Target, a DUF2750 domain-containing protein from Bacillota: MNQQEFDSVLKQPSAIRYEYFIKKVADYEEVWGLFDAGWATADDGQGNLCIPFFPREEFAKHCAVAEWSRYKPKSIDLYSFIETWLAGMKKDNLKASIFPTNTNTAIVEIDILVTDLHTELEKYE

Starting antibody Fv: VH: QVQLVQSGAEVKKPGASVKVSCKASGYTSTLAPLVWVRQAPGQGLEWMGDLNLYDDELFYSENFKGRVTMTRDTSTSTVYMELSSLRSEDTAVYYCARANIFSNAIAHWGQGTLVTVSS VL: DIQMTQSPSSLSASVGDRVTITCQASQDALNNLSWYQQKPGKAPKLLIYYTNRLQDGVPSRFSGSGSGQDYTLTISSLQPEDFATYYCLQPANGQLTFGQGTKLEIK

Predicted starting complex, target first:
């Protein structure tokens, strides 16, 4: 990905970055998070825990600053993400923070994320 | 229910190696890491390392790096931990356990394997 | 590297007492700290994860709190079965680090 695309995507509103995430993870069949013996978490501003996820390594690395500076990008297979990761997050009452930046993010209920990923994947069948 | 059954107690001499097995039943996911924790008599819990069953990635405690090897036999759903160059201070109960992939909370523990290292 | 300091290292208390046990991490635990109970001859039992979330089957007299580097396990009304050793655990820096343990004994 060139620098112009990288910079342009980061400037988009969170709803547009969410759509970018869905398309890219369905296309590449991988999801990126931040890992350091455990996965990074964040507060949604309401006291709820969420886990940040990114469409590409570059975007995850960009967020590895401040309290996340010791975290490193780590990929997750998309089908394991849907079948096991999202199910476990729902059981643990965790939300997904999709494609965060330093200004905002899309906080998404697990069932909605699962539905959107399945809908996008149907395009490749 | 997830159940972890470990191999039986062993007595070893200094300088030898020990290989402890951990057989899982009731697994529904390959994502959760398999964790090894030991406890010397009268001492606290000590993390030894993880095997991520999803991608076979290995994480070792710096205290054990170079002496610990973890392997998996997928045909028998068994993970092995081998500790080499044993010393008397390696006398401990060795636990296999299963952690949550997000929190690293360790909810499921094997029964423990006592390894005694004596001359 | 992460250092986890539990306090106190041992504690004597009576049935019905309120007990607090603390863990101080050398680095921010990012609200991801878990607590374990261990009785002699048995494997540890998970009590609390993500700082304040109660594991299924654990009595509600157990609670957790904290943020940053300072975390607390509380038993609101001590029961006879609660005499055990307690450990905290933090994942950070490629490692899982246990506290040294707190032995809770009957007074």
């Amino acid at each position: 990905m060139n620098q112009q695309e990288f910079d342009s995507v980061l400037k988009q509103p969170s709803a547009i970055r969410y759509e970018y995430f869905i398309k890219k993870v369905a296309d590449y069949e991988e999801v990126w998070g931040l890992f350091d013996a455990g996965w990074a978490t964040a507060d949604d501003g309401q006291g709820n825990l969420c886990i940040p996820f990114f469409p590409r390594e570059e975007f995850a690395k960009h967020c590895a600053v401040a309290e996340w500076s010791r975290y490193k990008p780590k990929s997750i297979d998309l089908y394991s993400f849907i079948e096991t990761w999202l199910a476990g997050m729902k059981k643990d009452n965790l939300k997904a923070s999709i494609f965060p930046t330093n200004t905002n993010t899309a906080i998404v209920e697990i069932d909605i994320l699962v539905t959107d990923l399945h809908t996008e994947l149907e395009k490749y069948e | 229910q997830v159940q972890l059954v470990q191999s039986g107690a062993e007595v070893k001499k200094p300088g030898a190696s020990v290989k402890v097995s951990c057989k899982a039943s009731g697994y529904t996911s390959t994502l959760a890491p398999l964790v090894w924790v030991r406890q010397a008599p009268g001492q606290g819990l000590e993390w030894m390392g993880d095997l991520n069953l999803y991608d076979d990635e290995l994480f070792y405690s710096e205290n054990f790096k170079g002496r610990v090897t973890m392997t998996r036999d997928t045909s028998t759903s068994t993970v092995y931990m081998e500790l080499s160059s044993l010393r008397s201070e390696d006398t401990a109960v060795y636990y296999c356990a299963r952690a949550n992939i997000f929190s690293n909370a360790i909810a499921h523990w094997g029964q423990g394997t006592l390894v005694t290292v004596s001359s | 590297d992460i250092q986890m300091t539990q306090s106190p290292s041992s504690l004597s208390a009576s049935v019905g007492d309120r007990v607090t046990i603390t863990c101080q991490a050398s680095q921010d635990a990012l609200n991801n700290l878990s607590w374990y109970q261990q009785k002699p001859g048995k494997a540890p039992k998970l009590l609390i994860y993500y700082t304040n979330r109660l594991q299924d089957g654990v009595p509600s007299r157990f609670s957790g709190s904290g943020s940053g580097q300072d975390y607390t396990l509380t038993i609101s009304s001590l029961q006879p079965e609660d005499f055990a050793t307690y450990y905290c655990l933090q994942p950070a820096n490629g490692q899982l680090t246990f506290g040294q343990g707190t032995k809770l004994e009957i007074k």

The site spans a helical stretch of the target from Ser80 to Asp92, strand residues including Phe35, Leu49, Ile51 and Lys74, and loop residues including Asp36 to Trp39, Thr41 and Tyr71. Antibody residues are labelled VH or VL, unlabelled residues are the target's, and numbering is sequential along each chain. All structures and binding outcomes here are computed predictions, and none comes from an assay. The starting Fv, which has no reliable modelled pose, is the initial lead.

What does serine in place of VH Asn52, in CDR-H2, do?

Prediction: The mutant is a poorer predicted binder and is dropped. Neither version docks convincingly, so contacts cannot explain the difference.

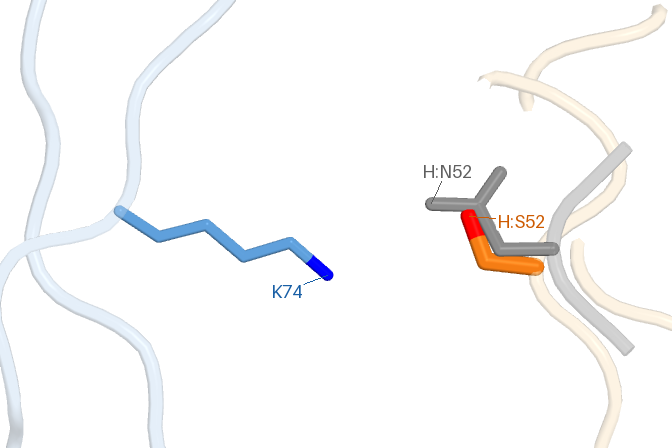
Serine in place of VH Asn52 near Lys74, with the old side chain gray, the new one orange and target residues blue. Dashes in these pictures mark polar contacts in a single prediction; some don't hold up in repeat predictions, and the text doesn't count them.

What happens with glutamate in place of VH Tyr54, arginine in place of VH Asn100, tyrosine in place of VL Asn31 and leucine in place of VL Asn32?

Prediction: Together they make a better predicted binder, which becomes the current lead. A defined pose emerges. VH Arg100 in CDR-H3 forms a salt bridge with Asp92, and VH Glu54 in CDR-H2 grazes Ser80. In CDR-L1, VL Tyr31 rests against Asp43 and Leu49, and VL Leu32 against Gly38. No single mutation can be credited.

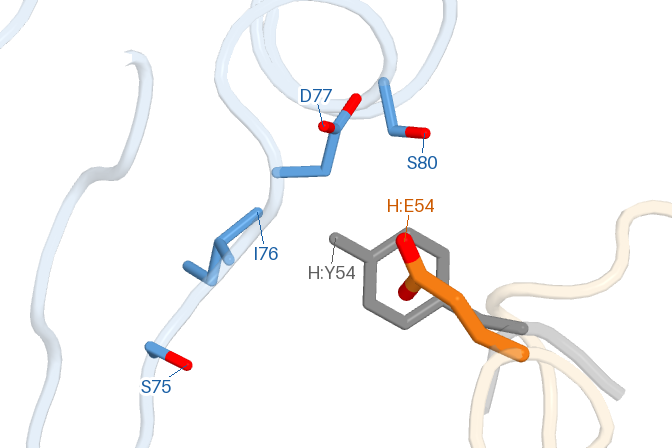
Glutamate in place of VH Tyr54, with Ile76, Asp77 and Ser80.

How does tryptophan in place of VL Gly94, in CDR-L3, fare?

Prediction: It is predicted to be damaging, and the current lead stays. The glycine backbone hydrogen-bonds to Asp36, whereas the mutant has no dependable pose. The bulky indole may not fit, or the loop may need glycine's flexibility.

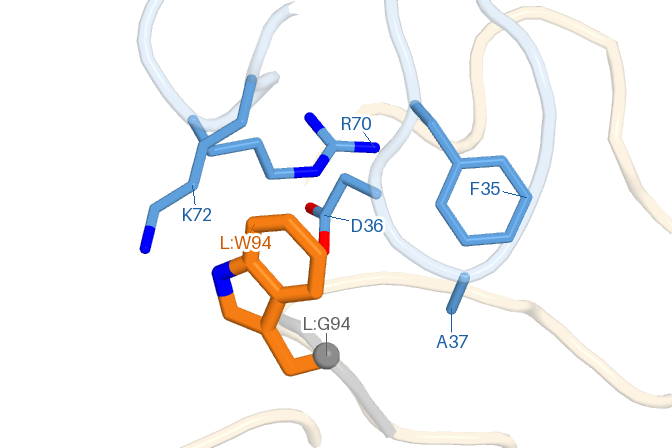
Tryptophan in place of VL Gly94, with Phe35, Asp36, Ala37 and Arg70.

What follows from tyrosine in place of VH Phe102, in CDR-H3?

Prediction: This mutant is a better predicted binder and takes over as the current lead. Phenylalanine nestles among Ile51, Trp85, Gly88, Met89 and Leu94. Tyrosine keeps that packing and adds hydrogen bonds to Asp92 and the backbones of Gly88 and Met89, although a backbone bond to Trp39 and a few contacts elsewhere disappear. The hydroxyl probably satisfies polar groups bordering an otherwise greasy pocket.

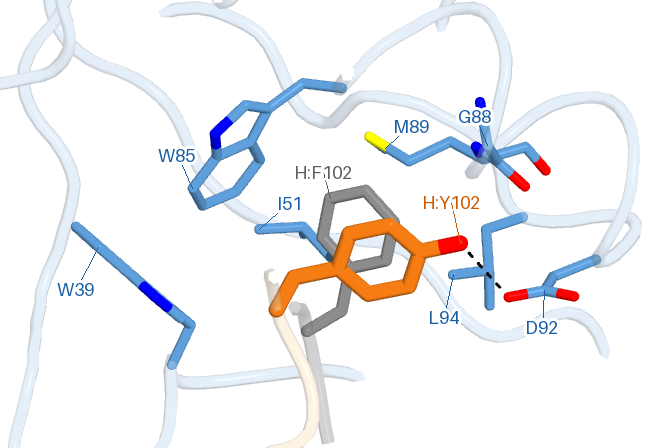
Tyrosine in place of VH Phe102, with Ile51, Trp85, Gly88, Met89, Asp92 and Leu94.

Does isoleucine in place of VL Gln95, in CDR-L3, matter?

Prediction: It is predicted to be tolerated, with no real gain, and is not kept. Both side chains merely brush Ala37, so their chemistry probably counts for little.

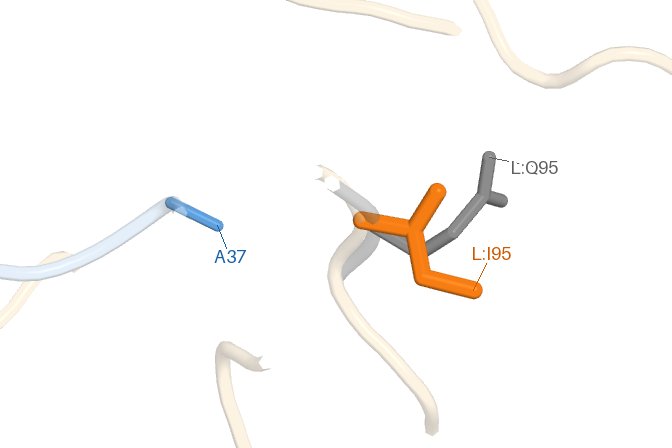
Isoleucine in place of VL Gln95, beside Ala37.

What about asparagine in place of VH Arg100, restoring the starting residue?

Prediction: The reversal is predicted to be advantageous and is carried forward. The salt bridge to Asp92 goes, and asparagine makes no lasting contact. Elsewhere, VL Asp28 gains a backbone hydrogen bond to Arg70, while VL Leu30 loses one to Thr41. These contacts do not readily explain the gain, though arginine may be redundant now that VH Tyr102 engages Asp92.

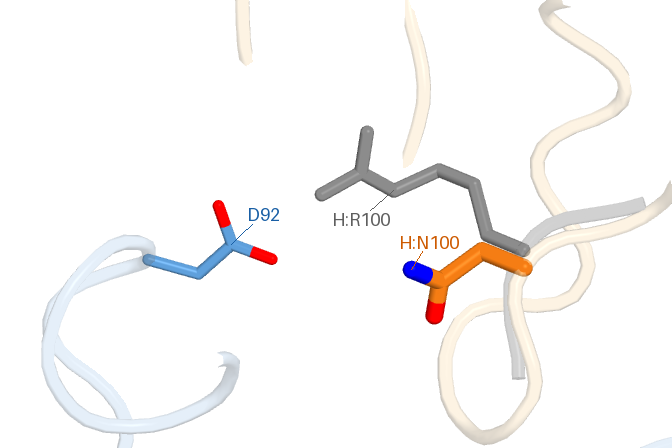
Asparagine in place of VH Arg100, near Asp92.

What is the effect of phenylalanine in place of VL Leu32?

Prediction: The mutant is a far poorer predicted binder and is discarded. Leucine lightly touches Gly38, Trp39, Thr41 and Tyr71, but with phenylalanine the complex has no trustworthy pose. A large nonpolar ring may be hard to seat against this loop.

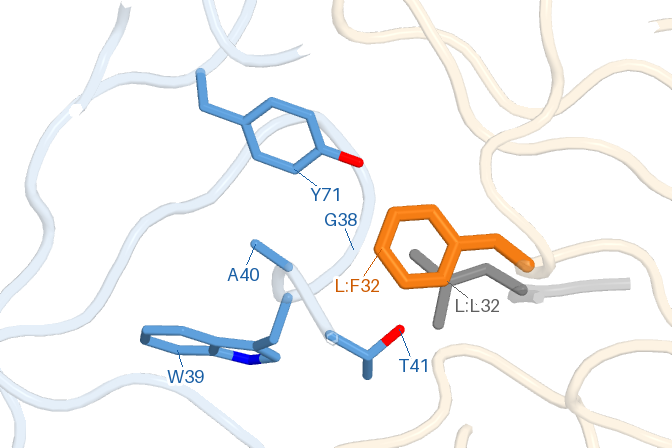
Phenylalanine in place of VL Leu32, with Gly38, Trp39, Thr41 and Tyr71.

What results from aspartate in place of VH Glu57, arginine in place of VL Tyr31, aspartate in place of VL Leu32 and phenylalanine in place of VL Tyr49?

Prediction: The set is predicted to be damaging, so the current lead stands. VH Asp57 turns a faint contact with Lys74 into a salt bridge, and VL Arg31 pairs with Asp43 while still lying on Leu49. However, VL Asp32 only skims Trp39, and VL Phe49, in the framework, lacks the hydroxyl that bonds to Asp92. Two new salt bridges are not enough, though the mutation responsible is unclear.

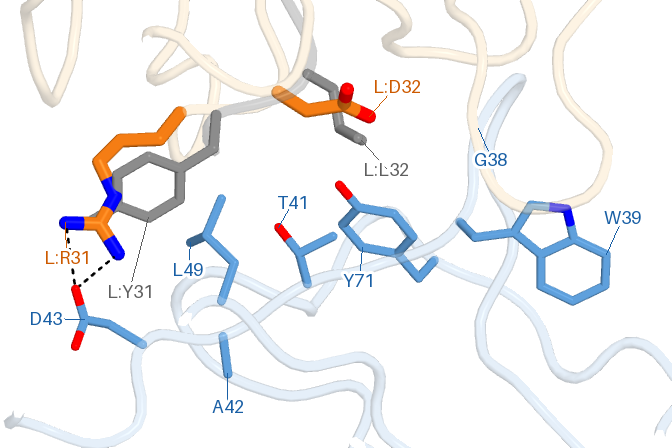
Arginine in place of VL Tyr31 and aspartate in place of VL Leu32, with Trp39, Asp43 and Leu49.

Where do phenylalanine in place of VH Tyr102, asparagine in place of VL Leu30, asparagine in place of VL Tyr31 and serine in place of VL Ala92 leave the design?

Prediction: They leave a much poorer predicted binder, which is set aside. VH Phe102 fills the pocket without tyrosine's hydrogen bonds. VL Asn30 trades packing on Glu67 and Tyr71 for bonds to Thr41, VL Asn31 keeps Leu49 but loses Asp43, and VL Ser92 gains a bond to Arg70. Removing the VH Tyr102 hydroxyl plausibly contributes, given its earlier benefit alone, but the others may too.

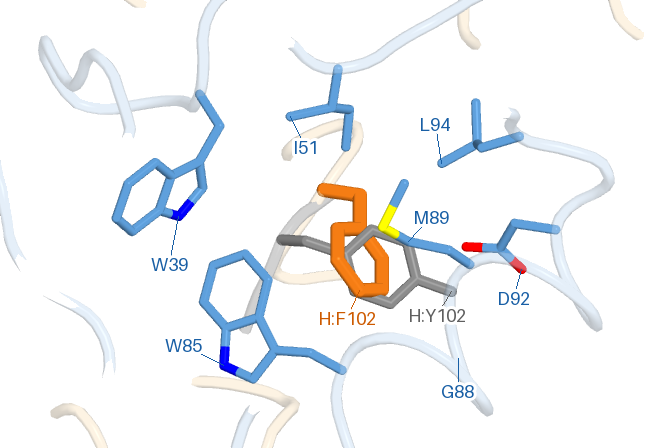
Phenylalanine in place of VH Tyr102, with Trp85, Gly88, Met89 and Asp92.

How does the Fv respond to glycine in place of VH Glu57, valine in place of VH Ile101, glutamate in place of VL Leu30 and glutamate in place of VL Leu32?

Prediction: The combination is predicted to be severely damaging and is not adopted. VH Gly57 no longer reaches Lys74. VH Val101 lies against Thr84 and Trp85 but loses isoleucine's backbone bond to Trp39. VL Glu30 gives up packing on Glu67 and Tyr71 for a backbone bond to Thr41, while VL Glu32 meets Gly38 and bonds to Tyr71. Added negative charge near Glu67 could be unfavorable, but the four effects cannot be separated.

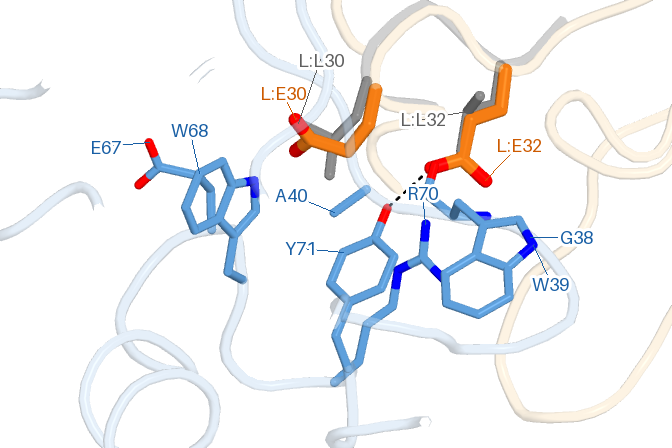
Glutamate in place of both VL Leu30 and VL Leu32, with Gly38, Glu67 and Tyr71.

What does histidine in place of VL Leu32 bring?

Prediction: A better predicted binder results and becomes the current lead. Leucine's glancing contacts give way to hydrogen bonds with Thr41 and the Trp39 backbone. VH Asn104 also gains a bond to the Ala37 backbone, though VL Asp56 loses a salt bridge with Lys91. Histidine is smaller than phenylalanine and, unlike aspartate or glutamate, can donate hydrogen bonds, which may suit this loop's exposed polar groups.

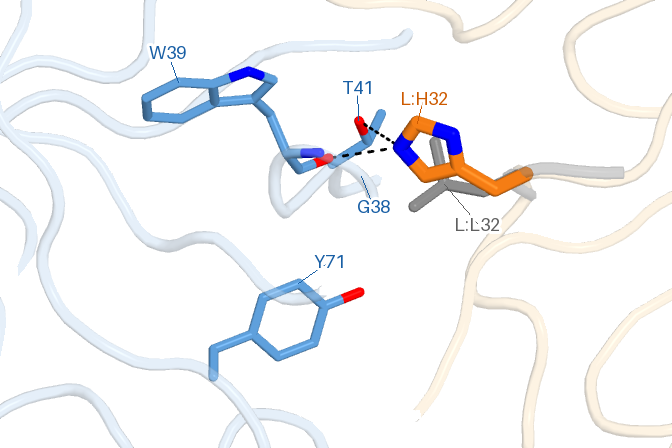
Histidine in place of VL Leu32, with Gly38, Trp39, Thr41 and Tyr71.

What comes of glycine in place of VH Ala99, in CDR-H3?

Prediction: The mutant is a far poorer predicted binder and is rejected. Neither residue holds a contact with the target, but VH Tyr102 loses its bond to the Met89 backbone, even as some packing appears elsewhere. Glycine may loosen the loop that positions the tyrosine.

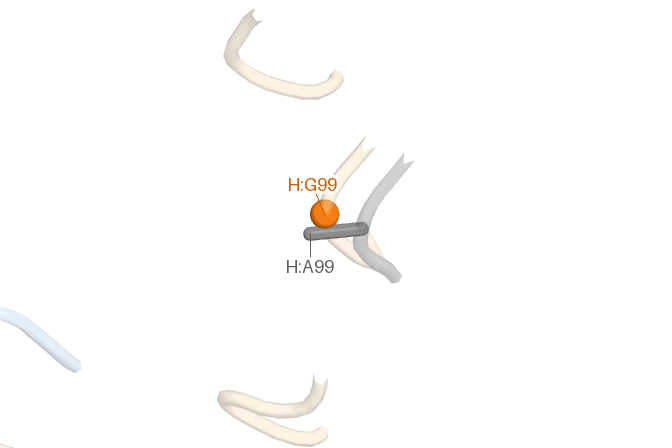
Glycine in place of VH Ala99, with no target residue close enough to draw.

How does isoleucine in place of VL Thr51, in CDR-L2, compare?

Prediction: It is predicted to be advantageous and joins the current lead. Neither residue steadily touches the target. VL Tyr31 gains packing on Thr41 and VL Asp28 loses its bond to Arg70, hinting at a shift in neighboring CDR-L1, but the contacts leave the cause uncertain.

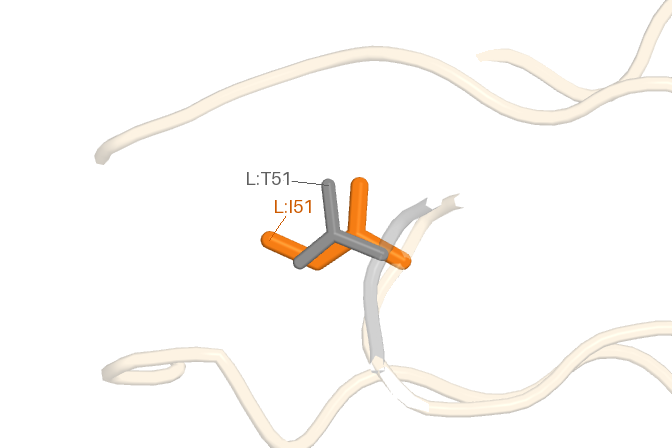
Isoleucine in place of VL Thr51, with no target residue near enough to show.

What does arginine in place of VH Asn52 do?

Prediction: Predicted binding is essentially unchanged, so the current lead remains. Asparagine grazes Lys74, whereas arginine lies against Phe35. That new packing may be offset by bringing positive charge near the lysine.

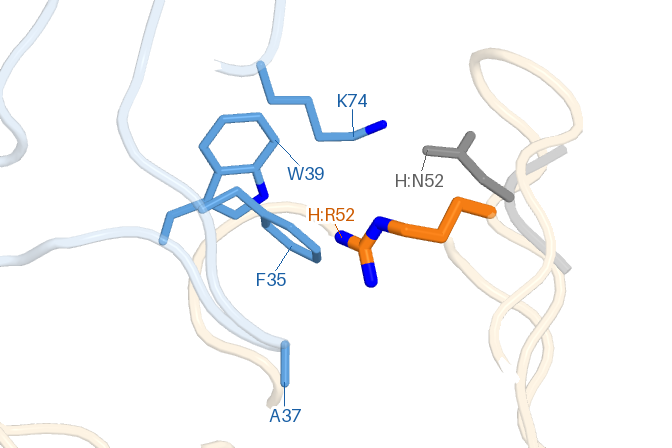
Arginine in place of VH Asn52, with Phe35, Ala37, Trp39 and Lys74.

The best design overall is a far better predicted binder than the start, with a confidently modelled interface. Its retained mutations are VH Glu54 and Tyr102, and VL Tyr31, His32 and Ile51.

Final Fv: VH: QVQLVQSGAEVKKPGASVKVSCKASGYTSTLAPLVWVRQAPGQGLEWMGDLNLEDDELFYSENFKGRVTMTRDTSTSTVYMELSSLRSEDTAVYYCARANIYSNAIAHWGQGTLVTVSS VL: DIQMTQSPSSLSASVGDRVTITCQASQDALYHLSWYQQKPGKAPKLLIYYINRLQDGVPSRFSGSGSGQDYTLTISSLQPEDFATYYCLQPANGQLTFGQGTKLEIK

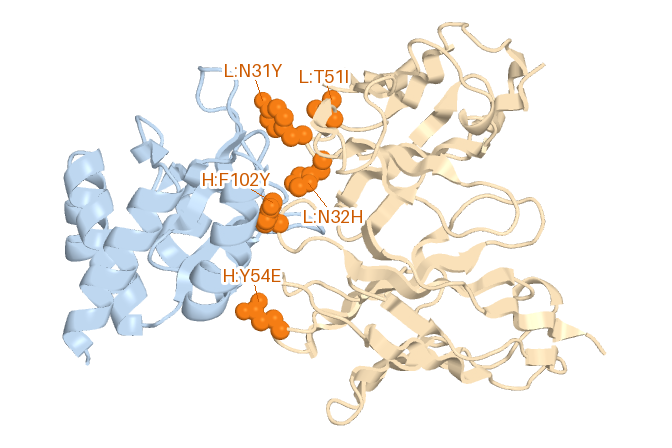
The final complex, with the target pale blue, the binder pale orange and side chains that differ from the start as orange spheres.

Against this target, the predictions favor tyrosine at VH 102, with its ring among Ile51, Trp85, Met89 and Leu94 and its hydroxyl available to Asp92 and the nearby backbone. They also favor a compact hydrogen-bond donor, histidine, at VL 32, facing Trp39 and Thr41. Away from direct contact, they prefer alanine to glycine at VH 99 and isoleucine to threonine at VL 51.

Supporting contacts in the model, not tested singly, come from nonpolar or aromatic side chains at VH Phe59, VH Ile101, VL Leu30, VL Tyr31 and VL Tyr50. Acidic VH Asp55 and VH Glu57 pair with Lys74, while VH Glu54 bonds to Ser80 and VL Tyr49 to Asp92.

The predictions argue against phenylalanine at VL 32, tryptophan at VL 94, whose glycine backbone meets Asp36, and arginine at VH 100 once VH Tyr102 is present. Serine at VH 52 is disfavored in the starting Fv, and acidic residues at VL 30 or 32 are suspect, though tried only in combinations. An extra salt bridge does not by itself promise better predicted binding.